User: What surface does this nanobody cover on its target, a Helicobacter protein containing a dihydroneopterin aldolase/epimerase domain?

Model: It covers a mostly helical patch and reaches onto neighbouring loops and strands. All structures and outcomes here are computed predictions about that interface, not measurements.

User: These are the sequences, each numbered sequentially along the chain, with no antibody numbering scheme.

Target: MPQSYEIVLENLSTQVIIGTLPSERERAQRVRIEAYICYERDGEAFLDYAQVRESIITHLQQARYYLLEEACDGVVAMLCARFPLITKLTLTLKKPDIFQDCCVGIRKSYP

Starting nanobody: EVQLVESGGGLVQAGGSLRLSCVASGITISNKILAWYRQPPGNERDWVATIYKGYTTYADSVKGRFTVSRDNAKNTLYLQMNSLEPEDTATYYCWDVLRRIWGQGTLVTVSS

Computed backbone of the complex, before any changes:
């Protein structure tokens, strides 16, 4: 019988170009990433969390999104297309450095 | 019923170009998450490229040489392959992510 598992990816950080302000287009800022990724395993198939982690970082660094909503949409699309075992995921992208008193971000669930 | 049918494969010399097509039926491809995969002889399927709305992503091995696109009017996904190398020899598949539907595949052979 297939078994369901979830990759838990927390406190991942990387520097990316993201945002609409002129300073944001010129200078990378820290983005914090959380992902909870459900997959089903039947037999020896598995979802490699190292590849998932690297795929997220590379995609965000290359895409240079304007909006966090667009970045969430794009990362979700890339992950679901690259890793067919994924059945469900929740992705949170945060800009931790724009406010002194909170960390804000956007969360997307798939489907 | 939903089907994806790839075409455009064939024999090409190294350095050459090919454009693959994936025609969808039973589904409109606009705004869908679609991908190209390839399976080299004797190996597992490898991800090649993804398109979602205006966002595209490529495997490192094909970046700069391959371009994925779609034509909503023709309900067709394309893969433009340039500067082909023998390592690109594989059966190429298109993949509808949400419906988990594969096409039948089209063979690309790149000779030295």
């Amino acid at each position: 019988m297939p078994q369901s598992y979830e990759i838990v990816l927390e406190n991942l950080s990387t520097q990316v170009i993201i945002g609409t302000l002129p300073s944001e287009r010129e200078r990378a800022q820290r983005v914090r990433i959380e992902a909870y990724i459900c997959y089903e395993r039947d037999g020896e198939a598995f979802l490699d969390y190292a590849q998932v982690r690297e795929s997220i970082i590379t995609h965000l660094q290359q895409a240079r999104y304007y909006l966090l909503e667009e970045a969430c949409d794009g990362v979700v699309a890339m992950l679901c297309a690259r890793f067919p075992l994924i059945t469900k995921l929740t992705l949170t992208l945060k800009k931790p450095d724009i406010f002194q008193d909170c960390c804000v971000g956007i969360r997307k669930s798939y489907p | 019923e939903v089907q994806l049918v790839e075409s455009g494969g064939g024999l090409v010399q190294a350095g050459g170009s090919l454009r693959l097509s994936c025609v969808a039926s039973g589904i409109t491809i606009s705004n869908k998450i679609l991908a190209w995969y390839r399976q080299p002889p004797g190996n597992e399927r490898d991800w090649v490229a993804t398109i979602y709305k205006g966002y595209t992503t490529y495997a490192d091995s094909v970046k700069g040489r391959f371009t994925v696109s779609r034509d909503n009017a023709k309900n067709t996904l394309y893969l433009q392959m340039n500067s082909l190398e023998p390592e690109d020899t594989a059966t190429y598949y298109c993949w509808d992510v949400l419906r988990r539907i594969w096409g039948q595949g089209t063979l690309v052979t790149v000779s030295s």

Is V97→L, in CDR3, likely to make the binder stickier than the starting design?

Model: No, likely less sticky. The binder's V97 rests against C80 and A81 on a target helix. With leucine, the prediction no longer settles on a reliable binding arrangement. Both side chains are hydrophobic, so the trouble may be leucine's longer reach in a snug space. The starting design remains the current lead.

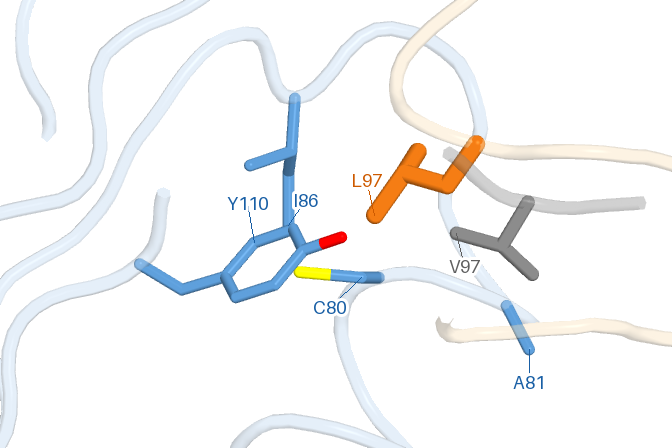
V97→L near target C80, A81, I86 and Y110, with the old side chain gray, the new one orange and target residues blue. The close-ups each come from a single predicted structure, whose polar contacts are dashed; a bond that most other predictions lack is treated as absent in the text.

User: Does I33→W, in CDR1, make it a weaker binder in the predictions?

Model: Yes, weaker. The binder's I33 lies against target A77, and the tryptophan variant cannot be placed on the target with confidence. An alanine lets a partner approach the helix closely, and a large, rigid indole may prevent that approach. I33 stays.

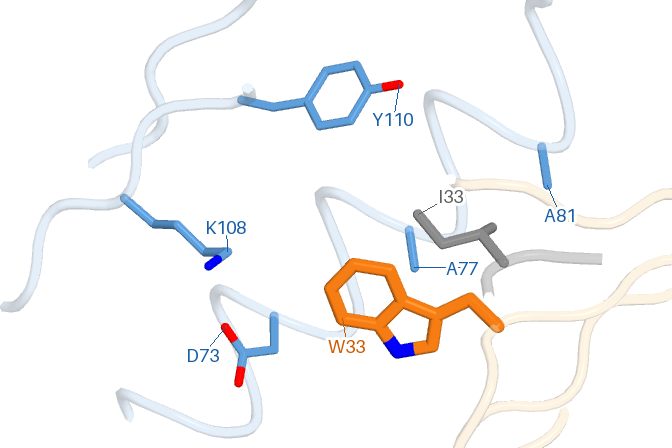
I33→W with target D73, A77, A81, K108 and Y110.

User: I'm deciding whether to order R100→W, in CDR3. Is it expected to bind better or worse than the current lead?

Model: Worse; predicted binding drops. The binder's R100 hydrogen-bonds to the backbone of target P84 and I86, a job suited to arginine's flexible chain and several hydrogen-bond donors. Tryptophan is stiffer and has only one side-chain donor, but the variant's placement is too uncertain to show what goes wrong. Arginine is kept.

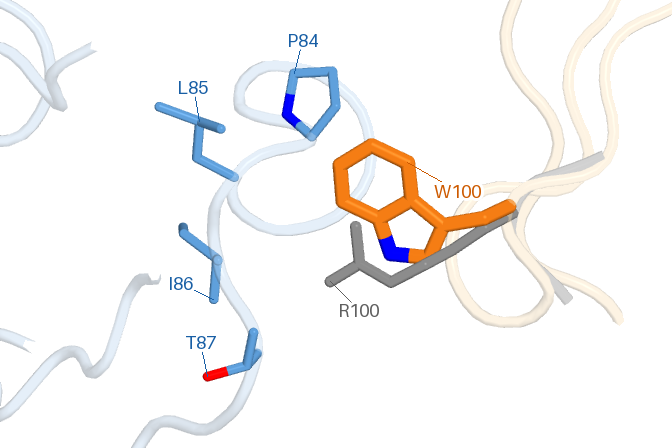
R100→W laid onto the earlier design's pose, with target P84, L85, I86 and T87.

User: Relative to the current lead, is T57→S, in CDR2, modelled as tighter or looser?

Model: Tighter, by a large margin. The binder's T57 touches target H59 and hydrogen-bonds to it. Serine gives up both interactions and settles against target M78, while the binder's Y55 gains contact with target G74. Removing a methyl group may let this part of the binder sit closer to the helices, outweighing the lost hydrogen bond. This candidate becomes the current lead.

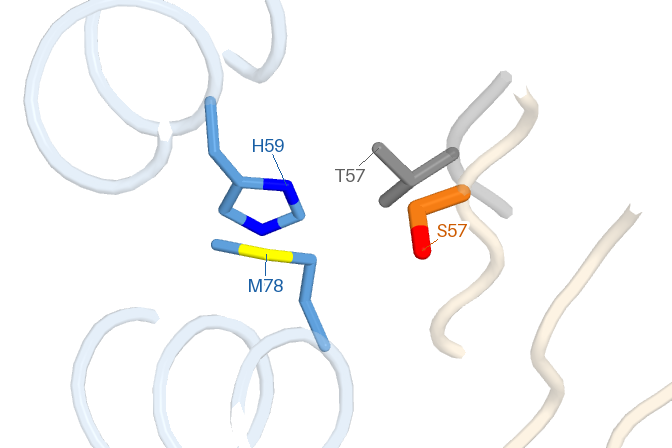
T57→S with target H59 and M78.

User: Would you label L98→D, in CDR3, a predicted gain, loss or neutral for binding?

Model: A gain. In the current lead, the binder's L98 leans on target P111. Aspartate instead contacts target Y110 and forms a hydrogen bond with it. A carboxylate is a good partner for a tyrosine hydroxyl, which may explain the improvement, even though a salt bridge between binder K53 and target D73 is lost. The current lead now carries T57→S/L98→D.

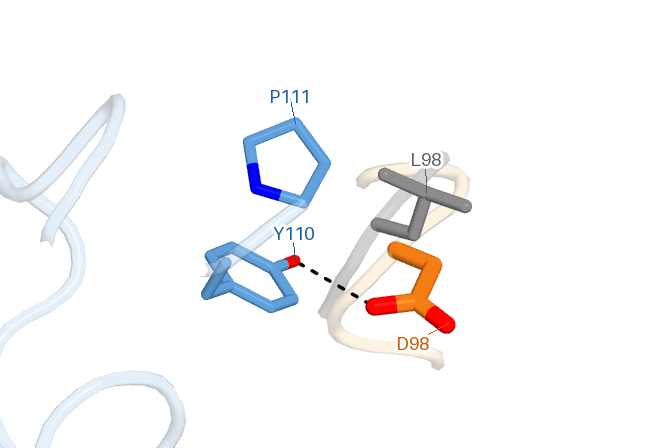
L98→D with target Y110 and P111.

User: Is Y52→L, in CDR2, likely to make the binder stickier?

Model: No, likely much less sticky. The binder's Y52 lies against target D73 and A77, and leucine touches the same residues, so the contacts alone don't explain the drop. Perhaps the broad, flat ring covers this stretch of helix in a way a branched side chain cannot. Y52 stays.

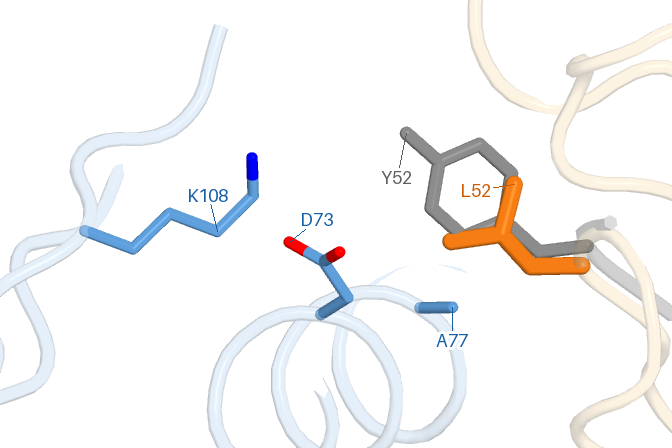
Y52→L with target D73, A77 and K108.

User: Does Y55→R, also in CDR2, weaken predicted binding?

Model: Yes, greatly. The binder's Y55 spreads across target Y65, E70, D73 and G74. Arginine keeps only Y65 and forms no salt bridge with either acidic residue. Elsewhere, binder S57 loses target M78, binder K63 loses its hydrogen bond to target Q62, and binder D98 fits less closely against target Y110. Such scattered losses suggest that the long, charged side chain unsettles the whole interface. The current lead is unchanged.

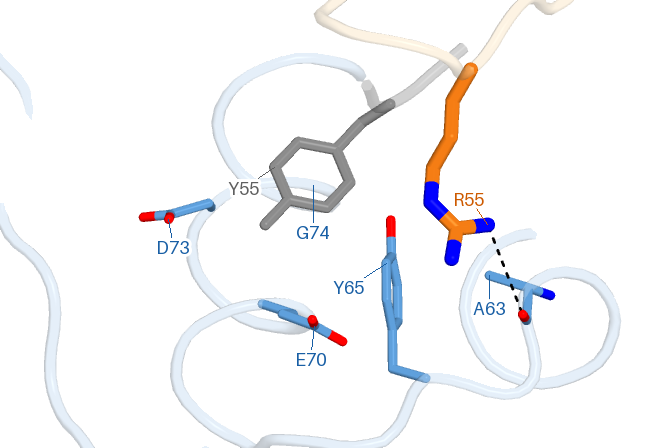
Y55→R with target A63, Y65, E70, D73 and G74.

User: Suppose I order S57→T, restoring the original residue. Should I expect better or worse binding than the current lead?

Model: Worse; predicted binding falls. Serine and threonine both touch target M78 here, and threonine does not recover its hydrogen bond to target H59. The contacts offer no clear cause, though the result fits the idea that the extra methyl is awkward in this spot. Serine is retained.

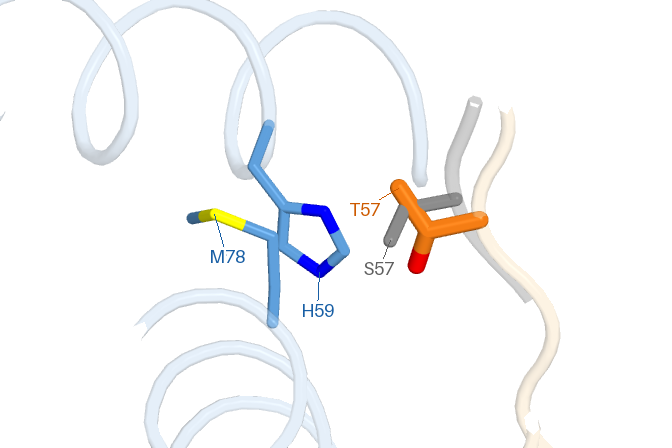
S57→T with target H59 and M78.

User: Is S57→D predicted to be tighter or looser than the current lead?

Model: Looser. Aspartate trades serine's contact with target M78 for a salt bridge with target R82. Meanwhile the binder's Y55 picks up target H59 but loses Y65, E70 and D73. The new charge pair appears to come at the cost of the surrounding CDR2 fit, and S57 stays.

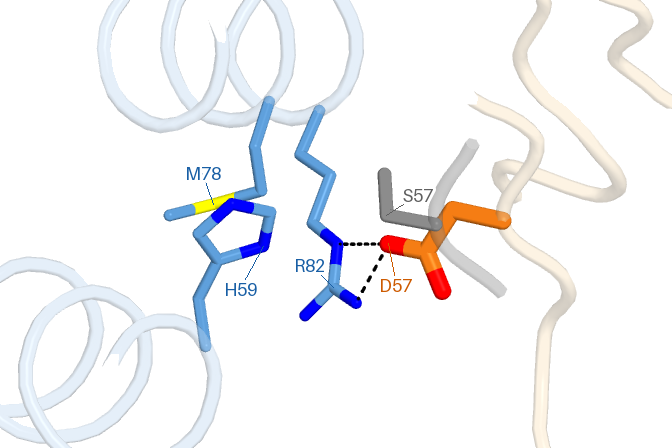
S57→D with target H59, M78 and R82.

User: How would you label Y55→S for predicted binding: gain, loss or neutral?

Model: Gain. Of the tyrosine's contacts with target Y65, E70, D73 and G74, serine keeps only Y65, but adds a hydrogen bond to it. Binder T50 also gains contact with target A77, and binder K53 regains its salt bridge with target D73. Arginine touches only Y65 too, yet fares badly, so the benefit plausibly comes from a small hydrogen-bonding residue that lets its neighbours settle. The current lead becomes T57→S/L98→D/Y55→S.

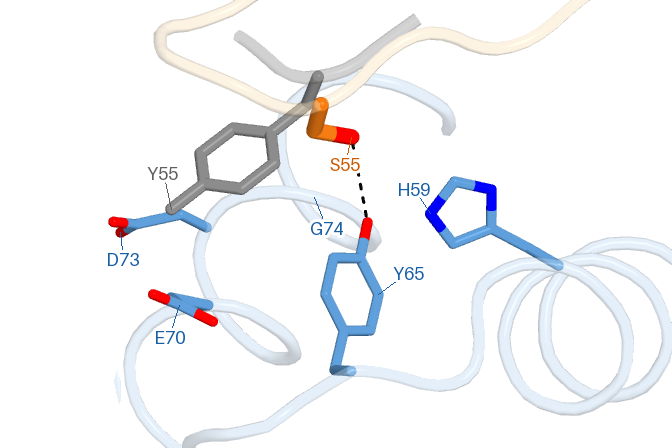
Y55→S with target H59, Y65, E70, D73 and G74.

User: With serine now at binder position 55, is S57→T likely to make it stickier?

Model: No, likely less sticky again. Threonine keeps serine's contact with target M78 and also touches target H59, but that addition brings no benefit. Serine is favored at 57 with either tyrosine or serine at 55, which suggests a local preference for the smaller side chain. It stays.

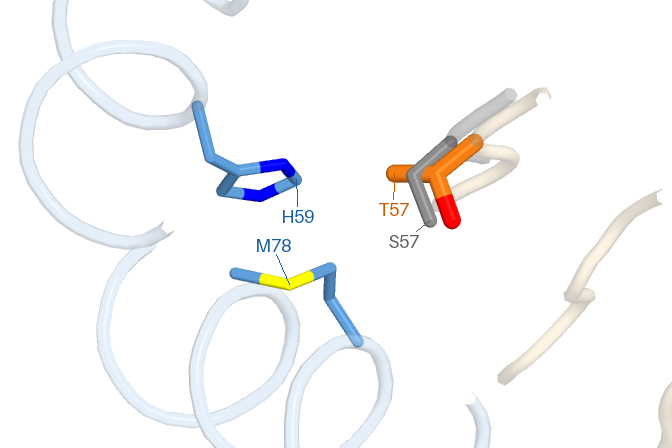
S57→T in the binder carrying S55, with target H59 and M78.

User: Does T56→L, between those serines, make it a weaker binder in the model?

Model: No, predicted binding is essentially unchanged. The binder's threonine only grazes target H59, and leucine does the same. A larger hydrophobic side chain presumably has little to offer where there is so little surface to bury. The current lead keeps T56.

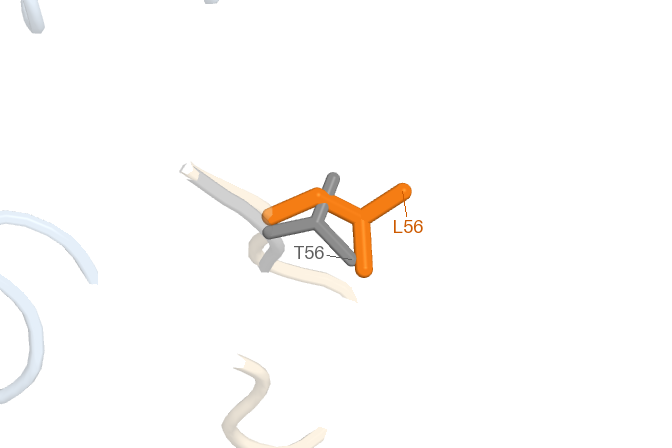
T56→L, with no target residue close enough to be drawn.

User: I'm considering ordering G54→R, in CDR2. Is it expected to bind better or worse than the current lead?

Model: Neither; the prediction is about the same. The binder's G54 has no lasting contact with the target, whereas arginine reaches target E70 and forms a salt bridge. The cost of shedding water and restraining a flexible side chain may cancel that attraction. The substitution is not carried forward.

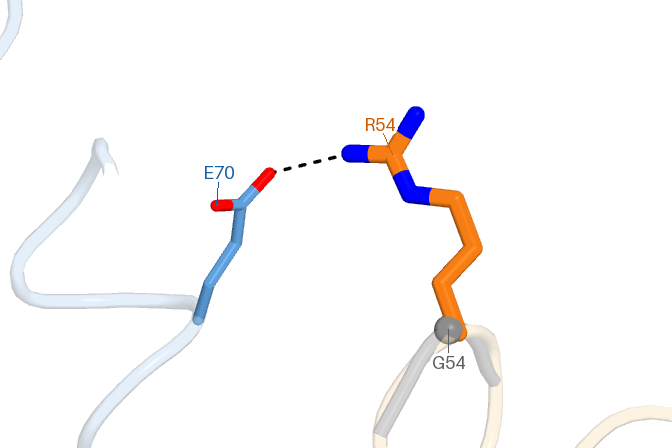
G54→R with target E70.

User: Compared with the current lead, is R100→H modelled as tighter or looser?

Model: Neither; predicted affinity roughly matches. Arginine's hydrogen bonds to the backbone of target P84 and I86 disappear, and histidine finds no consistent partner. Those bonds therefore seem dispensable, and their loss alone is unlikely to explain the tryptophan result. The current lead keeps R100.

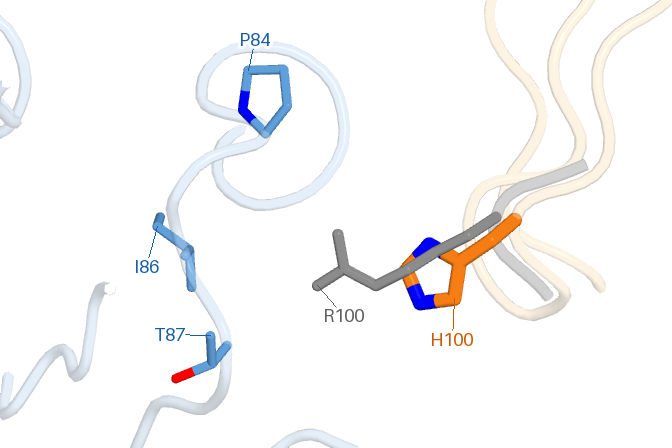
R100→H with target P84, I86 and T87.

User: Is D98→W a predicted gain, loss or neutral?

Model: A loss. Tryptophan lies against target Y110 and P111 but gives up aspartate's hydrogen bond to Y110. Binder K53 also ends up near target K108, bringing like charges together. With both leucine and tryptophan trailing aspartate, this position seems to reward a polar partner over hydrophobic coverage. D98 stays.

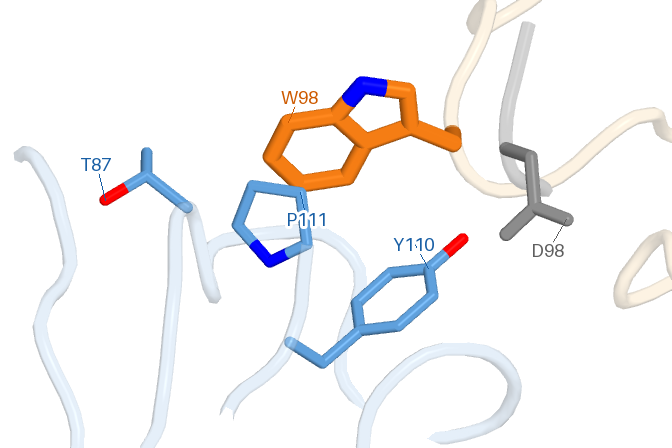
D98→W with target T87, Y110 and P111.

User: Is R100→Y likely to make the binder stickier?

Model: No, likely far less sticky. Arginine hydrogen-bonds to the backbone of target P84 and I86, while the tyrosine variant yields no trustworthy arrangement in which to read contacts. Since histidine is tolerated and tryptophan is not, one inference is that the larger aromatic rings fit poorly beside this target loop. R100 is retained.

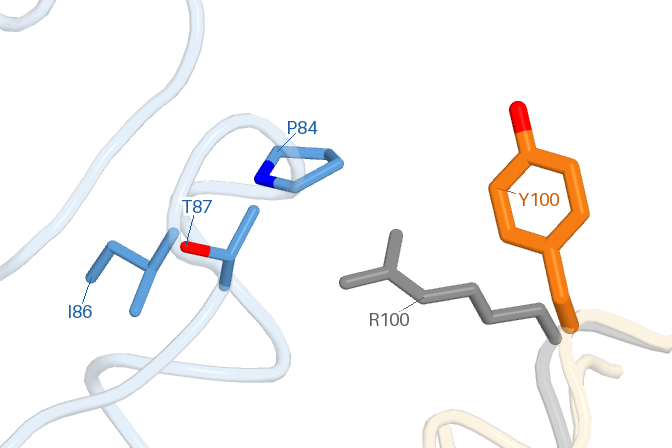
R100→Y laid onto the earlier design's pose, with target P84, I86 and T87.

User: Which design comes out best overall?

Model: The one carrying Y55→S/T57→S/L98→D. It is predicted to bind far better than the starting nanobody, and its interface is modelled with confidence.

Final sequence: EVQLVESGGGLVQAGGSLRLSCVASGITISNKILAWYRQPPGNERDWVATIYKGSTSYADSVKGRFTVSRDNAKNTLYLQMNSLEPEDTATYYCWDVDRRIWGQGTLVTVSS

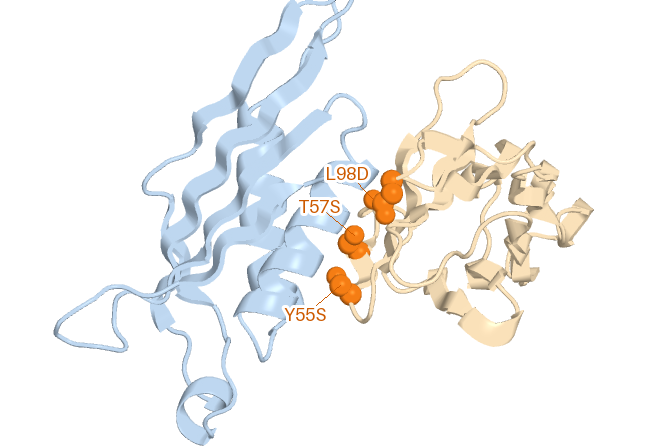
The whole final complex, with the target pale blue, the binder pale orange and side chains that differ from the start as orange spheres.

User: So what does this target want from a binder?

Model: The predictions favor a close fit over the target's helical surface from D73 to R82. On the binder, that means compact hydrophobic residues at I33, against target A77 and Y110, and at V97, against C80 and A81, with the aromatic Y52 over D73 and A77.

Around that core, they favor small polar side chains: binder S55 hydrogen-bonding to target Y65, S57 beside target M78, and D98 hydrogen-bonding to target Y110.

Other binder residues contribute contacts but are untested by substitution. Y37 hydrogen-bonds to the backbone of target A81, W47 covers A81 and R82, T50 touches A77 and A81, K53 pairs with D73, and K63 hydrogen-bonds to Q62. Binder positions 54 and 56 accept the substitutions tried without benefit, and position 100 accepts arginine or histidine.

The predictions argue against extra bulk at binder positions 33 and 97, leucine at 52, arginine at 55, threonine or aspartate at 57, hydrophobic residues at 98, and tyrosine or tryptophan at 100. They favor preserving the overall fit ahead of adding a salt bridge or a larger side chain.